Designing a minibinder against a Microctonus lipocalin-family protein

The target sequence, from a Microctonus lipocalin/cytosolic fatty-acid binding domain-containing protein: MSTNKFIMLTIAAYFGMFGLVSNFINAEEITLDQIVGHWYTVGIIAPSLSKVSLRCDRRNITKGPDDTFNDVHTVITDVLHTYNGVGRIKGSELHITYPAFGPGYVDVIKCLKSYDNGEEFILHKAKPKQSLLLSRKPTASDEVRAIFEKEAADANTEVRYIDQDNC

The starting binder, 64 residues long: MRYKYIATPLSVTKLPTDDPDDPEYLVRARLKDVRTGKVRIKDYIVEDDNPMDELPEVVSKSMQ

The predicted pose of the binder on its target:
């Protein structure tokens, strides 16, 4: 399908079907200024849901040197887990490595769309396959929640909403 | 107190495997007891393509 994406874009531009088919380019470019700050993982869509209750999944993103960013990612079970990442933006993707682990592990997160003037994001990971709903607030707007819930329904699953109150 | 320990991964080592579709990782983590401040180093085996995403579940199950 990736080769067909380019062909469809070219054909649409040629025949004047521009606005209606432009959504076949499904990733939104992002900037460092758009992602700096605090983020809540409000919800997750994954092919199998863990039995373990995850709480307070959050990120604090700060600017680093040479257009890098620092990503302090925390999540709570009976244990507070803390992951210290260093990332770069490549177009619509966050590429995050973890210096403590060595250079071989890269977490790649693709931003599909932002909402509410950059206050809410839907993102996808390929490994493991999952979708993330990130927000500047501990909850997301009704509009974005409905969009995310439709994505889950289309995949025959449900959104796992993350408890942000019991931290 | 909402959690008993603070876990910080220290290293991730991919283990040798005959099955590339079933990767295993050795994750070494520091666990700090929130009440006492005592620190332990524990090793976890994580069977997943992305061991960081699965580590919370593995650690939590080890405490059941």
């Amino acid at each position: 399908m990736s080769t067909n994406k380019f062909i469809m874009l070219t054909i649409a531009a040629y025949f004047g079907m521009f606005g209606l088919v432009s959504n076949f380019i499904n990733a939104e470019e992002i900037t460092l200024d758009q992602i700096v700050g605090h983020w809540y993982t409000v919800g997750i869509i994954a092919p199998s849901l863990s039995k373990v209750s995850l709480r307070c999944d959050r990120r604090n993103i700060t600017k680093g040197p040479d257009d890098t960013f620092n990503d302090v990612h925390t999540v709570i079970t009976d244990v507070l887990h803390t992951y210290n990442g260093v990332g770069r933006i490549k177009g619509s993707e966050l590429h995050i490595t973890y210096p403590a682990f060595g250079p071989g592990y890269v977490d790649v997160i693709k931003c599909l769309k932002s909402y509410d003037n950059g206050e809410e994001f839907i993102l996808h990971k390929a490994k493991p396959k999952q979708s993330l709903l990130l927000s500047r607030k501990p909850t997301a707007s009704d509009e974005v929640r409905a969009i995310f819930e439709k994505e889950a329904a289309d995949a025959n699953t449900e959104v796992r909403y993350i408890d942000q109150d019991n931290c | 107190m909402r959690y008993k320990y603070i876990a910080t991964p220290l290293s991730v080592t991919k283990l040798p495997t005959d099955d590339p579709d079933d990767p295993e990782y050795l994750v070494r983590a520091r666990l700090k007891d929130v009440r006492t401040g005592k620190v332990r180093i524990k090793d976890y085996i994580v069977e997943d393509d992305n061991p960081m995403d699965e580590l919370p579940e593995v650690v939590s199950k080890s405490m059941q």

The site centres on target Asp78 to Thr82, which pair backbone to backbone with the binder's first strand and the loop leading into it. The binder's helix lies against target Val52, Val79 and His81 and reaches an aromatic patch formed by target Tyr83, Phe101 and Tyr105.

All structures and binding effects here are predictions, not experimental results. Each variant is compared with the baseline, the best design so far. Residues belong to the binder unless marked as the target's.

1. Problem: What follows from changing Arg35 to Lys in a loop? Solution: Predicted binding is about the same, and the baseline stays. Neither side chain makes lasting contact with the target, and the positive charge is preserved. Elsewhere, Asn50 stops resting against target Tyr105, at no apparent cost.

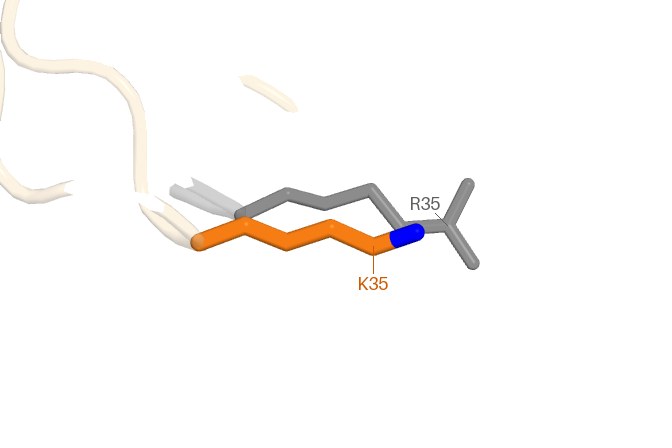
Arg35 to Lys, with the old side chain gray and the new one orange; target residues, blue in close-ups, are too distant to appear. The close-ups each come from a single predicted structure, whose polar contacts are dashed; some don't hold up in repeat predictions, and the text doesn't count them.

2. Problem: How does the binder respond to Tyr3 to Leu in the opening loop, with Leu55 to Phe and Glu57 to Pro in the helix? Solution: The predicted loss is large, and the variant cannot be placed reliably on the target. In the baseline, Tyr3 covers target Ile76, Val79 and Leu80, while Glu57 hydrogen-bonds to target Ser50. Leucine may cover less surface and proline may disrupt the helix, but the substitutions cannot be judged separately.

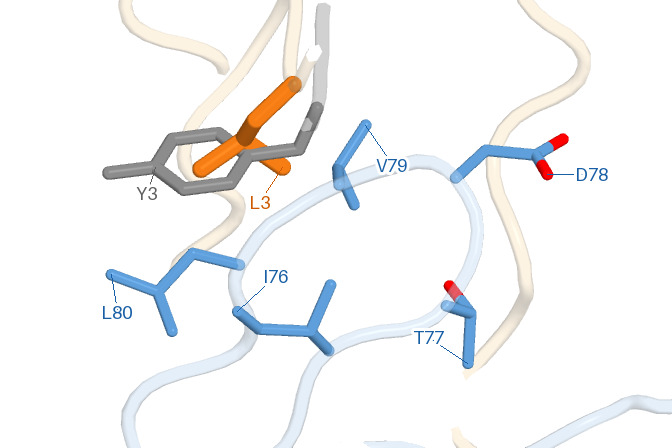
Tyr3 to Leu, beside target Ile76, Val79 and Leu80.

3. Problem: Does Arg2 to Lys, in the opening loop, matter? Solution: The prediction hardly moves, so arginine stays. Lysine keeps the backbone hydrogen bond to target Arg55 and the contacts with target Asn166 and Cys167. It gives up a hydrogen bond to target Asn166, which therefore seems dispensable.

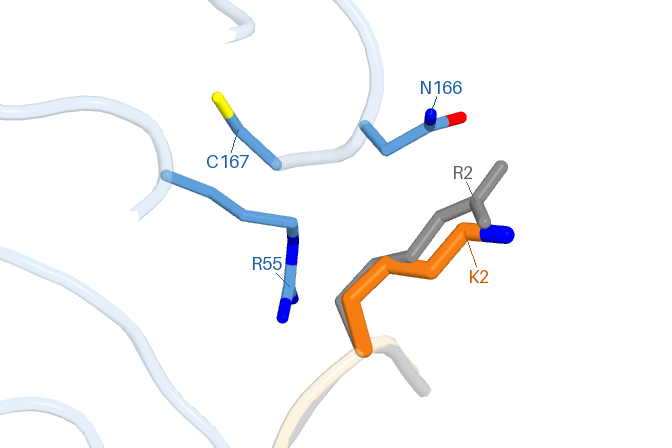
Arg2 to Lys, with target Arg55, Asn166 and Cys167.

4. Problem: What does Val59 to Leu do in the helix? Solution: It brings a large predicted loss. Valine touches target Val79 and His81, whereas leucine reaches only the histidine. Ser60 also loses contact with target Val52, although Asp53 gains a hydrogen bond to target Gln130. Leucine branches farther from the backbone, which may alter how the helix sits.

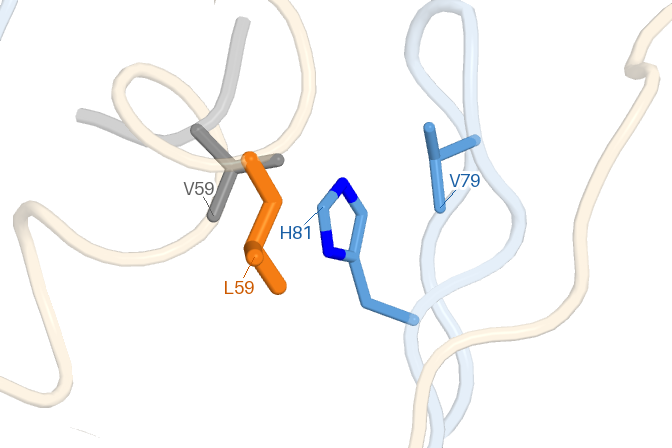
Val59 to Leu, with target Val79 and His81.

5. Problem: What about Val59 to Asn? Solution: A loss is predicted. The polar amide holds neither target Val79 nor His81, suggesting that this spot prefers a nonpolar group. Lys4 also loses its backbone bond to target Asp78, and Ser60 its contact with target Val52.

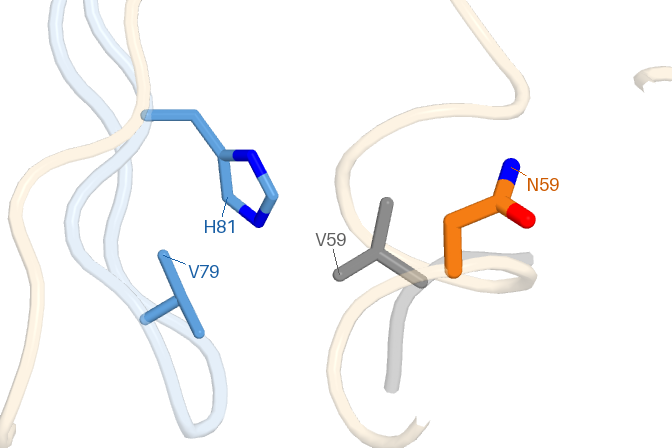
Val59 to Asn, with target Val79 and His81.

6. Problem: How does Val59 to Met compare? Solution: Predicted binding is essentially level, and valine stays. Methionine touches target His81, and Tyr5 gains a backbone bond to target Asp78. Like leucine, methionine misses target Val79, so that missing contact alone cannot explain leucine's result. Its flexible chain may simply be easier to accommodate.

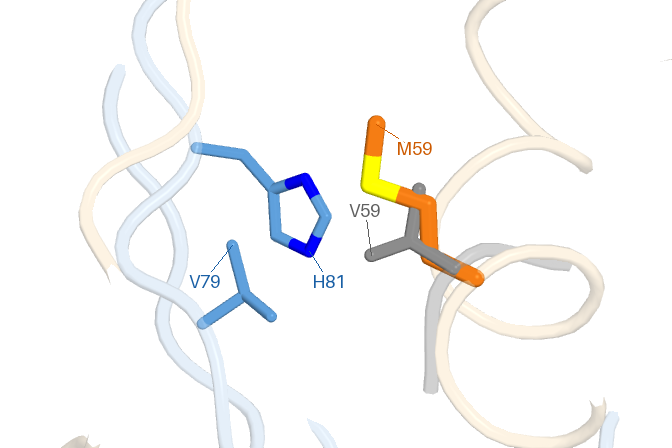
Val59 to Met, with target Val79 and His81.

7. Problem: What is the effect of Pro56 to Ser in the helix? Solution: The result is a predicted loss. Serine keeps proline's contact with target His81 and adds hydrogen bonding to target Tyr83, while Ser60 gains bonds to target Thr77 and His81. These contacts do not explain the loss, and they show that added hydrogen bonds need not improve a design.

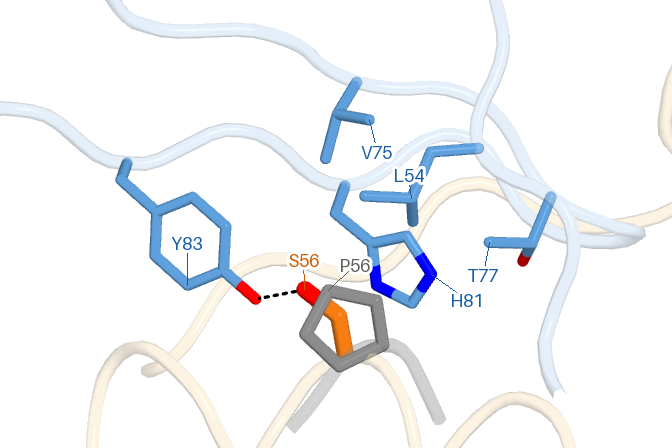
Pro56 to Ser, near target Thr77, His81 and Tyr83.

8. Problem: What comes of combining Val12 to Ser in the first strand, Arg35 to Lys in a loop and Ser60 to Thr in the helix? Solution: A large predicted gain makes this the new baseline. Ser12 keeps valine's contact with target Phe101 and adds a backbone bond to target Ala100. Thr60, offering both a methyl and a hydroxyl, still touches target Val52 and now hydrogen-bonds to target Thr77. Val27 and Pro51 also reach target Phe101, while Asn50 gives up its bonds to target Tyr105 and Lys127. Lys35 is neutral alone, so the gain probably comes from one or both of the other substitutions.

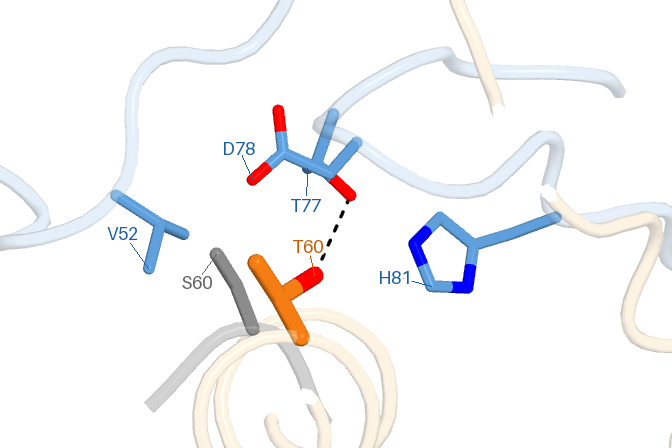
Ser60 to Thr, with target Val52, Thr77, Asp78 and His81.

9. Problem: What happens with Arg2 to Pro and Asn50 to Val in loops, Pro9 to Gln in the strand and Lys61 to Asn in the helix? Solution: There is a large predicted loss, and no dependable bound arrangement emerges. The baseline sets Pro9 against target Tyr83 and Phe101, rings that may suit it better than a polar glutamine. However, the other replaced residues also touch the target, so the cause remains open.

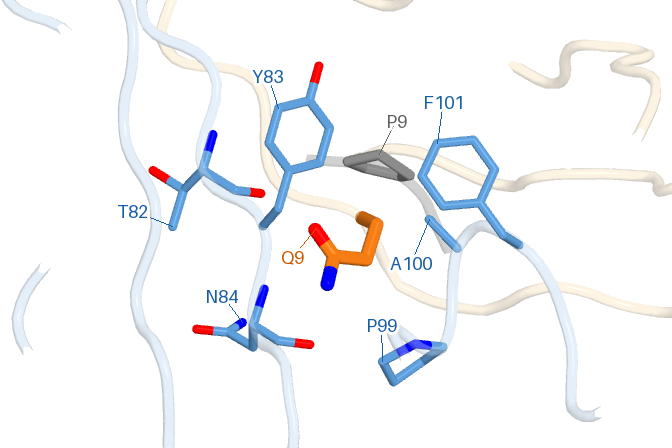
Pro9 to Gln, near target Tyr83, Ala100 and Phe101.

10. Problem: How does Tyr5 to Lys, in the first strand, fare? Solution: It gives a large predicted loss and leaves the binder's position uncertain. Tyr5 lies against target Val79 and pairs its backbone with target Leu80. A flexible, charged lysine probably supports this hydrophobic stretch less well than an aromatic ring.

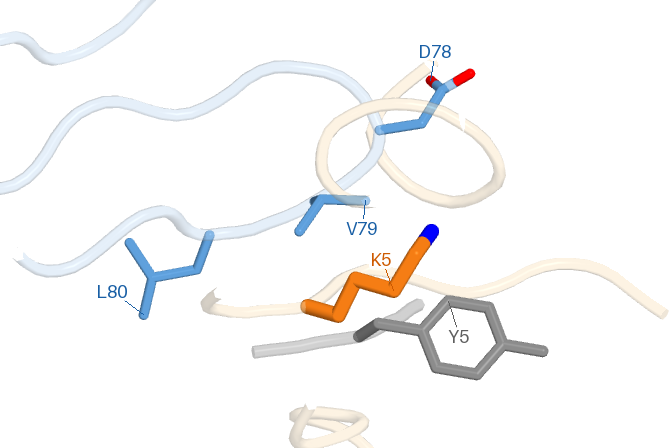
Tyr5 to Lys, overlaid on the baseline pose, with target Asp78, Val79 and Leu80.

11. Problem: How does Met52 to Lys, early in the helix, fare? Solution: It gives a predicted gain and joins the baseline. Lysine retains methionine's contacts with target Tyr83, Tyr98, Phe101 and Tyr105, adding a hydrogen bond to target His73 and a salt bridge to target Asp107. Its hydrocarbon stem apparently stands in for methionine while its charged tip finds partners, despite the nearby positive charges of target Arg59 and Lys125.

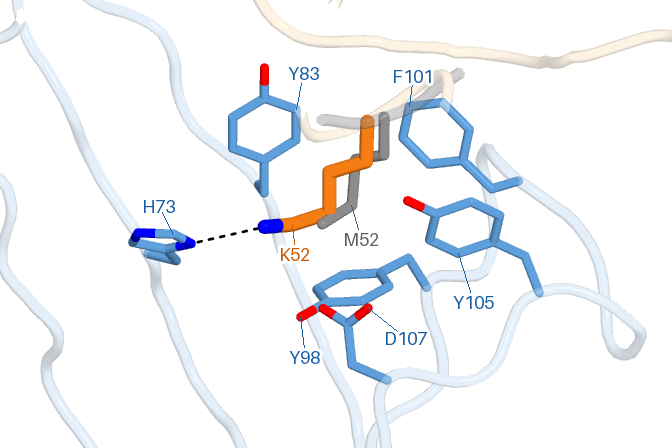
Met52 to Lys, among target His73, Tyr83, Tyr98, Phe101, Tyr105 and Asp107.

12. Problem: What results from Arg2 to Trp in the opening loop, Ile6 to Tyr in the strand, and Lys52 to Phe and Val59 to Trp in the helix? Solution: A large loss is predicted, without a trustworthy model of the complex. Phenylalanine cannot make the polar bonds of lysine's tip. The larger rings may also crowd places where Ile6 meets target Leu80 and Val59 meets target Val79 and His81, though no single cause is isolated.

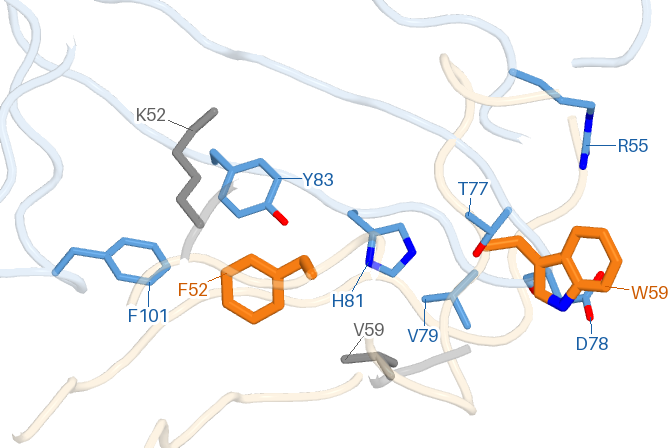
Lys52 to Phe and Val59 to Trp, overlaid on the baseline pose, near target Val79, His81, Tyr83 and Phe101.

13. Problem: Where do Leu10 to Tyr in the strand, Asn50 to Tyr in a loop and Thr60 to Asn in the helix lead? Solution: They lead to a large predicted loss, with the binding geometry unresolved. In the baseline, Leu10 only grazes target Ala100, Asn50 meets target Lys127 and Pro128, and Thr60 touches target Val52 while bonding to target Thr77. Losing threonine's fit could matter, as could the bulk of either tyrosine.

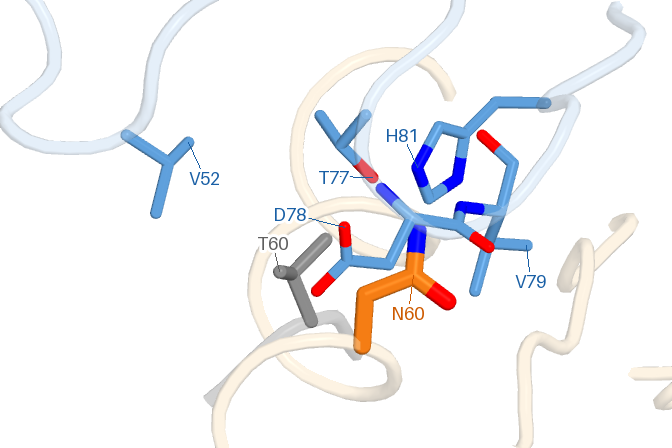
Thr60 to Asn, overlaid on the baseline pose, near target Val52, Thr77 and Asp78.

14. Problem: What does Asp49 to Glu do in the loop before the helix? Solution: No appreciable change is predicted, and aspartate stays. The longer glutamate rests against target Lys127, which aspartate only brushes, but this peripheral contact seems to add little.

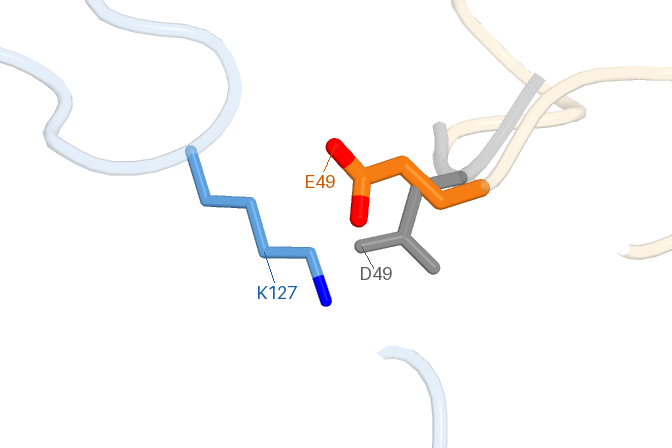
Asp49 to Glu, beside target Lys127.

15. Problem: What follows from Lys4 to His in the opening loop, Leu10 to Asp in the strand, and Leu55 to Trp and Pro56 to Leu in the helix? Solution: Together they produce a large predicted loss. Trp55 gains contact with target His81 and Tyr83, and Leu56 reaches target Leu54 and Thr77. However, backbone hydrogen bonds disappear between position 4 and target Asp78, and between Lys52 and target Tyr105. The extra bulk may come at the expense of the overall fit.

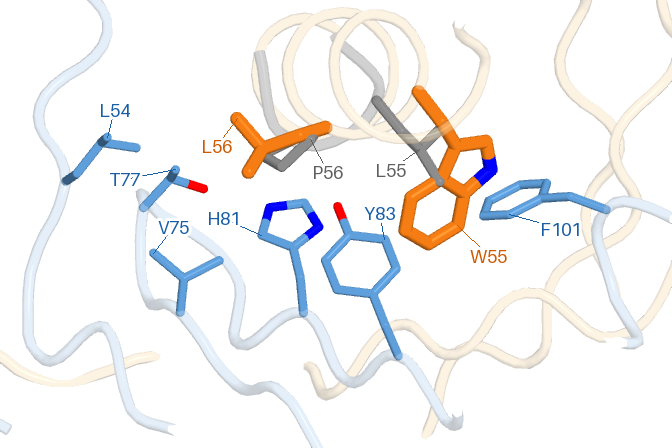
Pro56 to Leu and Leu55 to Trp, near target Leu54, Thr77, His81 and Tyr83.

16. Problem: How does the binder take Arg2 to Lys and Lys4 to Glu in the opening loop, Tyr5 to Phe in the strand and Glu57 to Lys in the helix? Solution: The predicted loss is large, and no convincing placement is found. Lys4 pairs with target Asp78 through its backbone and Glu57 lies against target Lys51, so each charge reversal could bring like charges together. This is plausible, but neither is tested alone.

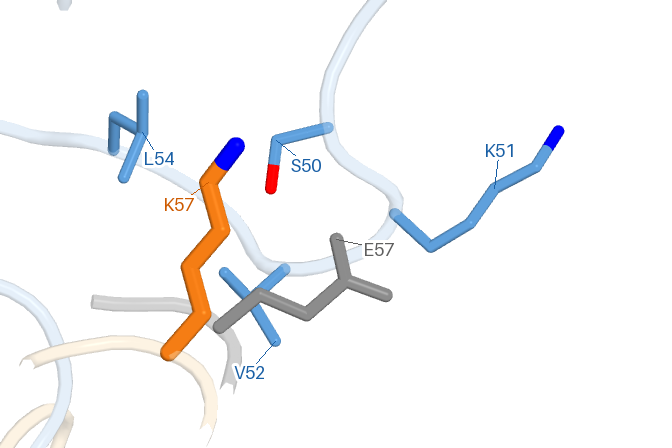
Glu57 to Lys, overlaid on the baseline pose, with target Ser50, Lys51, Val52 and Leu54.

17. Problem: What is the effect of Leu55 to Asp in the helix? Solution: It causes a large predicted loss. Leucine only skims target Tyr83 and Phe101, whereas aspartate meets target Lys51 instead. Asn50 leaves target Lys127 and Pro128, and Lys52 loses its backbone bond to target Tyr83. This rearrangement suggests that leucine helps position the helix despite having little direct contact with the target.

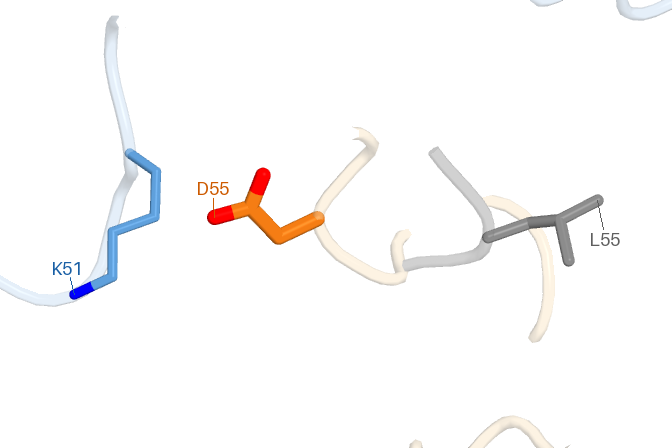
Leu55 to Asp, with the baseline binder overlaid on the new pose, beside target Lys51.

18. Problem: What happens with Arg2 to Thr in the opening loop, Ser11 to Met and Ser12 to Leu in the strand, and Lys61 to Phe in the helix? Solution: The variant shows a large predicted loss and cannot be positioned with confidence. Larger strand residues might disturb the backbone bond from Ser12 to target Ala100. The contacts of Arg2 with target Arg55 and of Lys61 with target Val52 are also at stake.

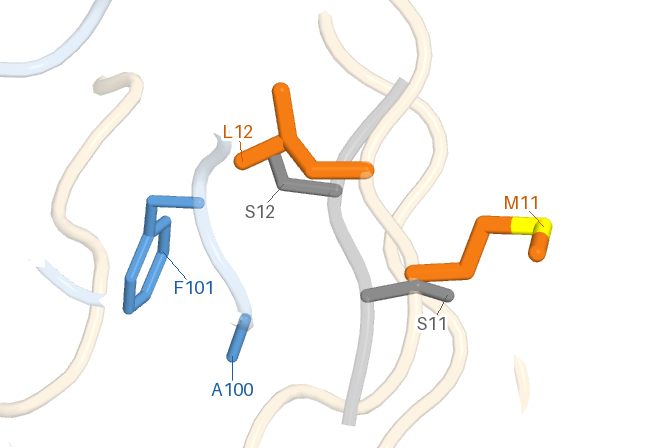
Ser12 to Leu and Ser11 to Met, overlaid on the baseline pose, with target Ala100 and Phe101.

19. Problem: What happens with Met1 to Pro and Arg2 to Asn in the opening loop, and Pro51 to Ile and Val59 to Ile in the helix? Solution: The variant shows a predicted gain, and all four substitutions are kept. Position 1 still makes no lasting contact, and Asn2 preserves the backbone bond to target Arg55. Ile51 keeps proline's contacts with target Phe101 and Tyr105 and adds a backbone hydrogen bond to the latter. Ile59, branched near the backbone like valine, retains target Val79 and His81. The gain cannot be assigned to any one substitution.

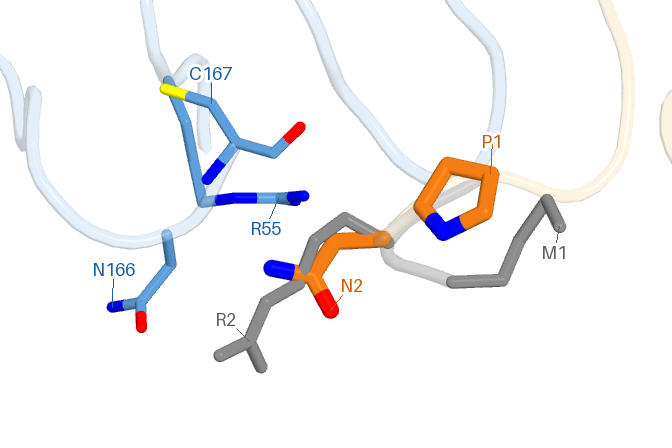
Arg2 to Asn and Met1 to Pro, with target Arg55, Asn166 and Cys167.

Variant 19 is the best design overall, with a large predicted gain over the start and a confidently modelled interface. It carries Pro1, Asn2, Ser12, Lys35, Ile51, Lys52, Ile59 and Thr60.

Its sequence: PNYKYIATPLSSTKLPTDDPDDPEYLVRARLKDVKTGKVRIKDYIVEDDNIKDELPEVITKSMQ

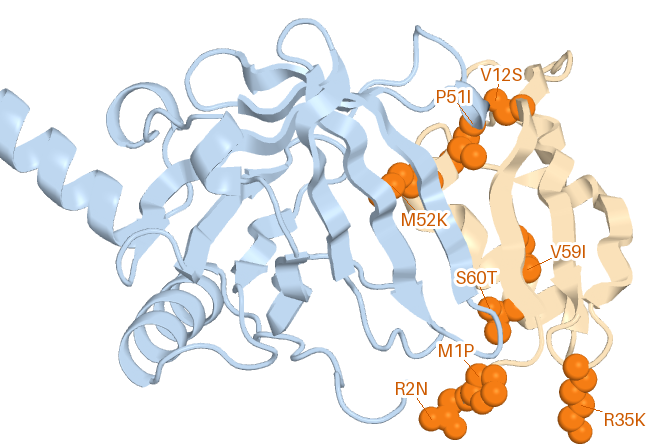
The whole final complex, with the target pale blue, the binder pale orange and side chains that differ from the start as orange spheres.

What does this target want from a binder? The predictions favor backbone pairing from positions 4, 5 and 7 to target Asp78, Leu80 and Thr82, with Tyr3, Tyr5 and Ile6 covering the neighboring hydrophobic side chains. Farther along, compact Pro9 and Ser12 meet target Phe101. Position 2 bonds through its backbone and accepts arginine, lysine or asparagine.

In the helix, the clearest single preference is lysine at 52, whose stem lies among the target's aromatic rings while its tip reaches target His73. The predictions also favor leucine at 55, proline at 56, and valine, isoleucine or methionine at 59. Nonpolar Ile51 and hydrogen-bonding Thr60 appear to suit their sites, though both arrive with other substitutions.

They disfavor lysine at 5, aspartate at 55, serine at 56, and leucine or asparagine at 59. On the less certain evidence of combined substitutions, they also argue against adding several bulky side chains at once or reversing the charges at 4 and 57.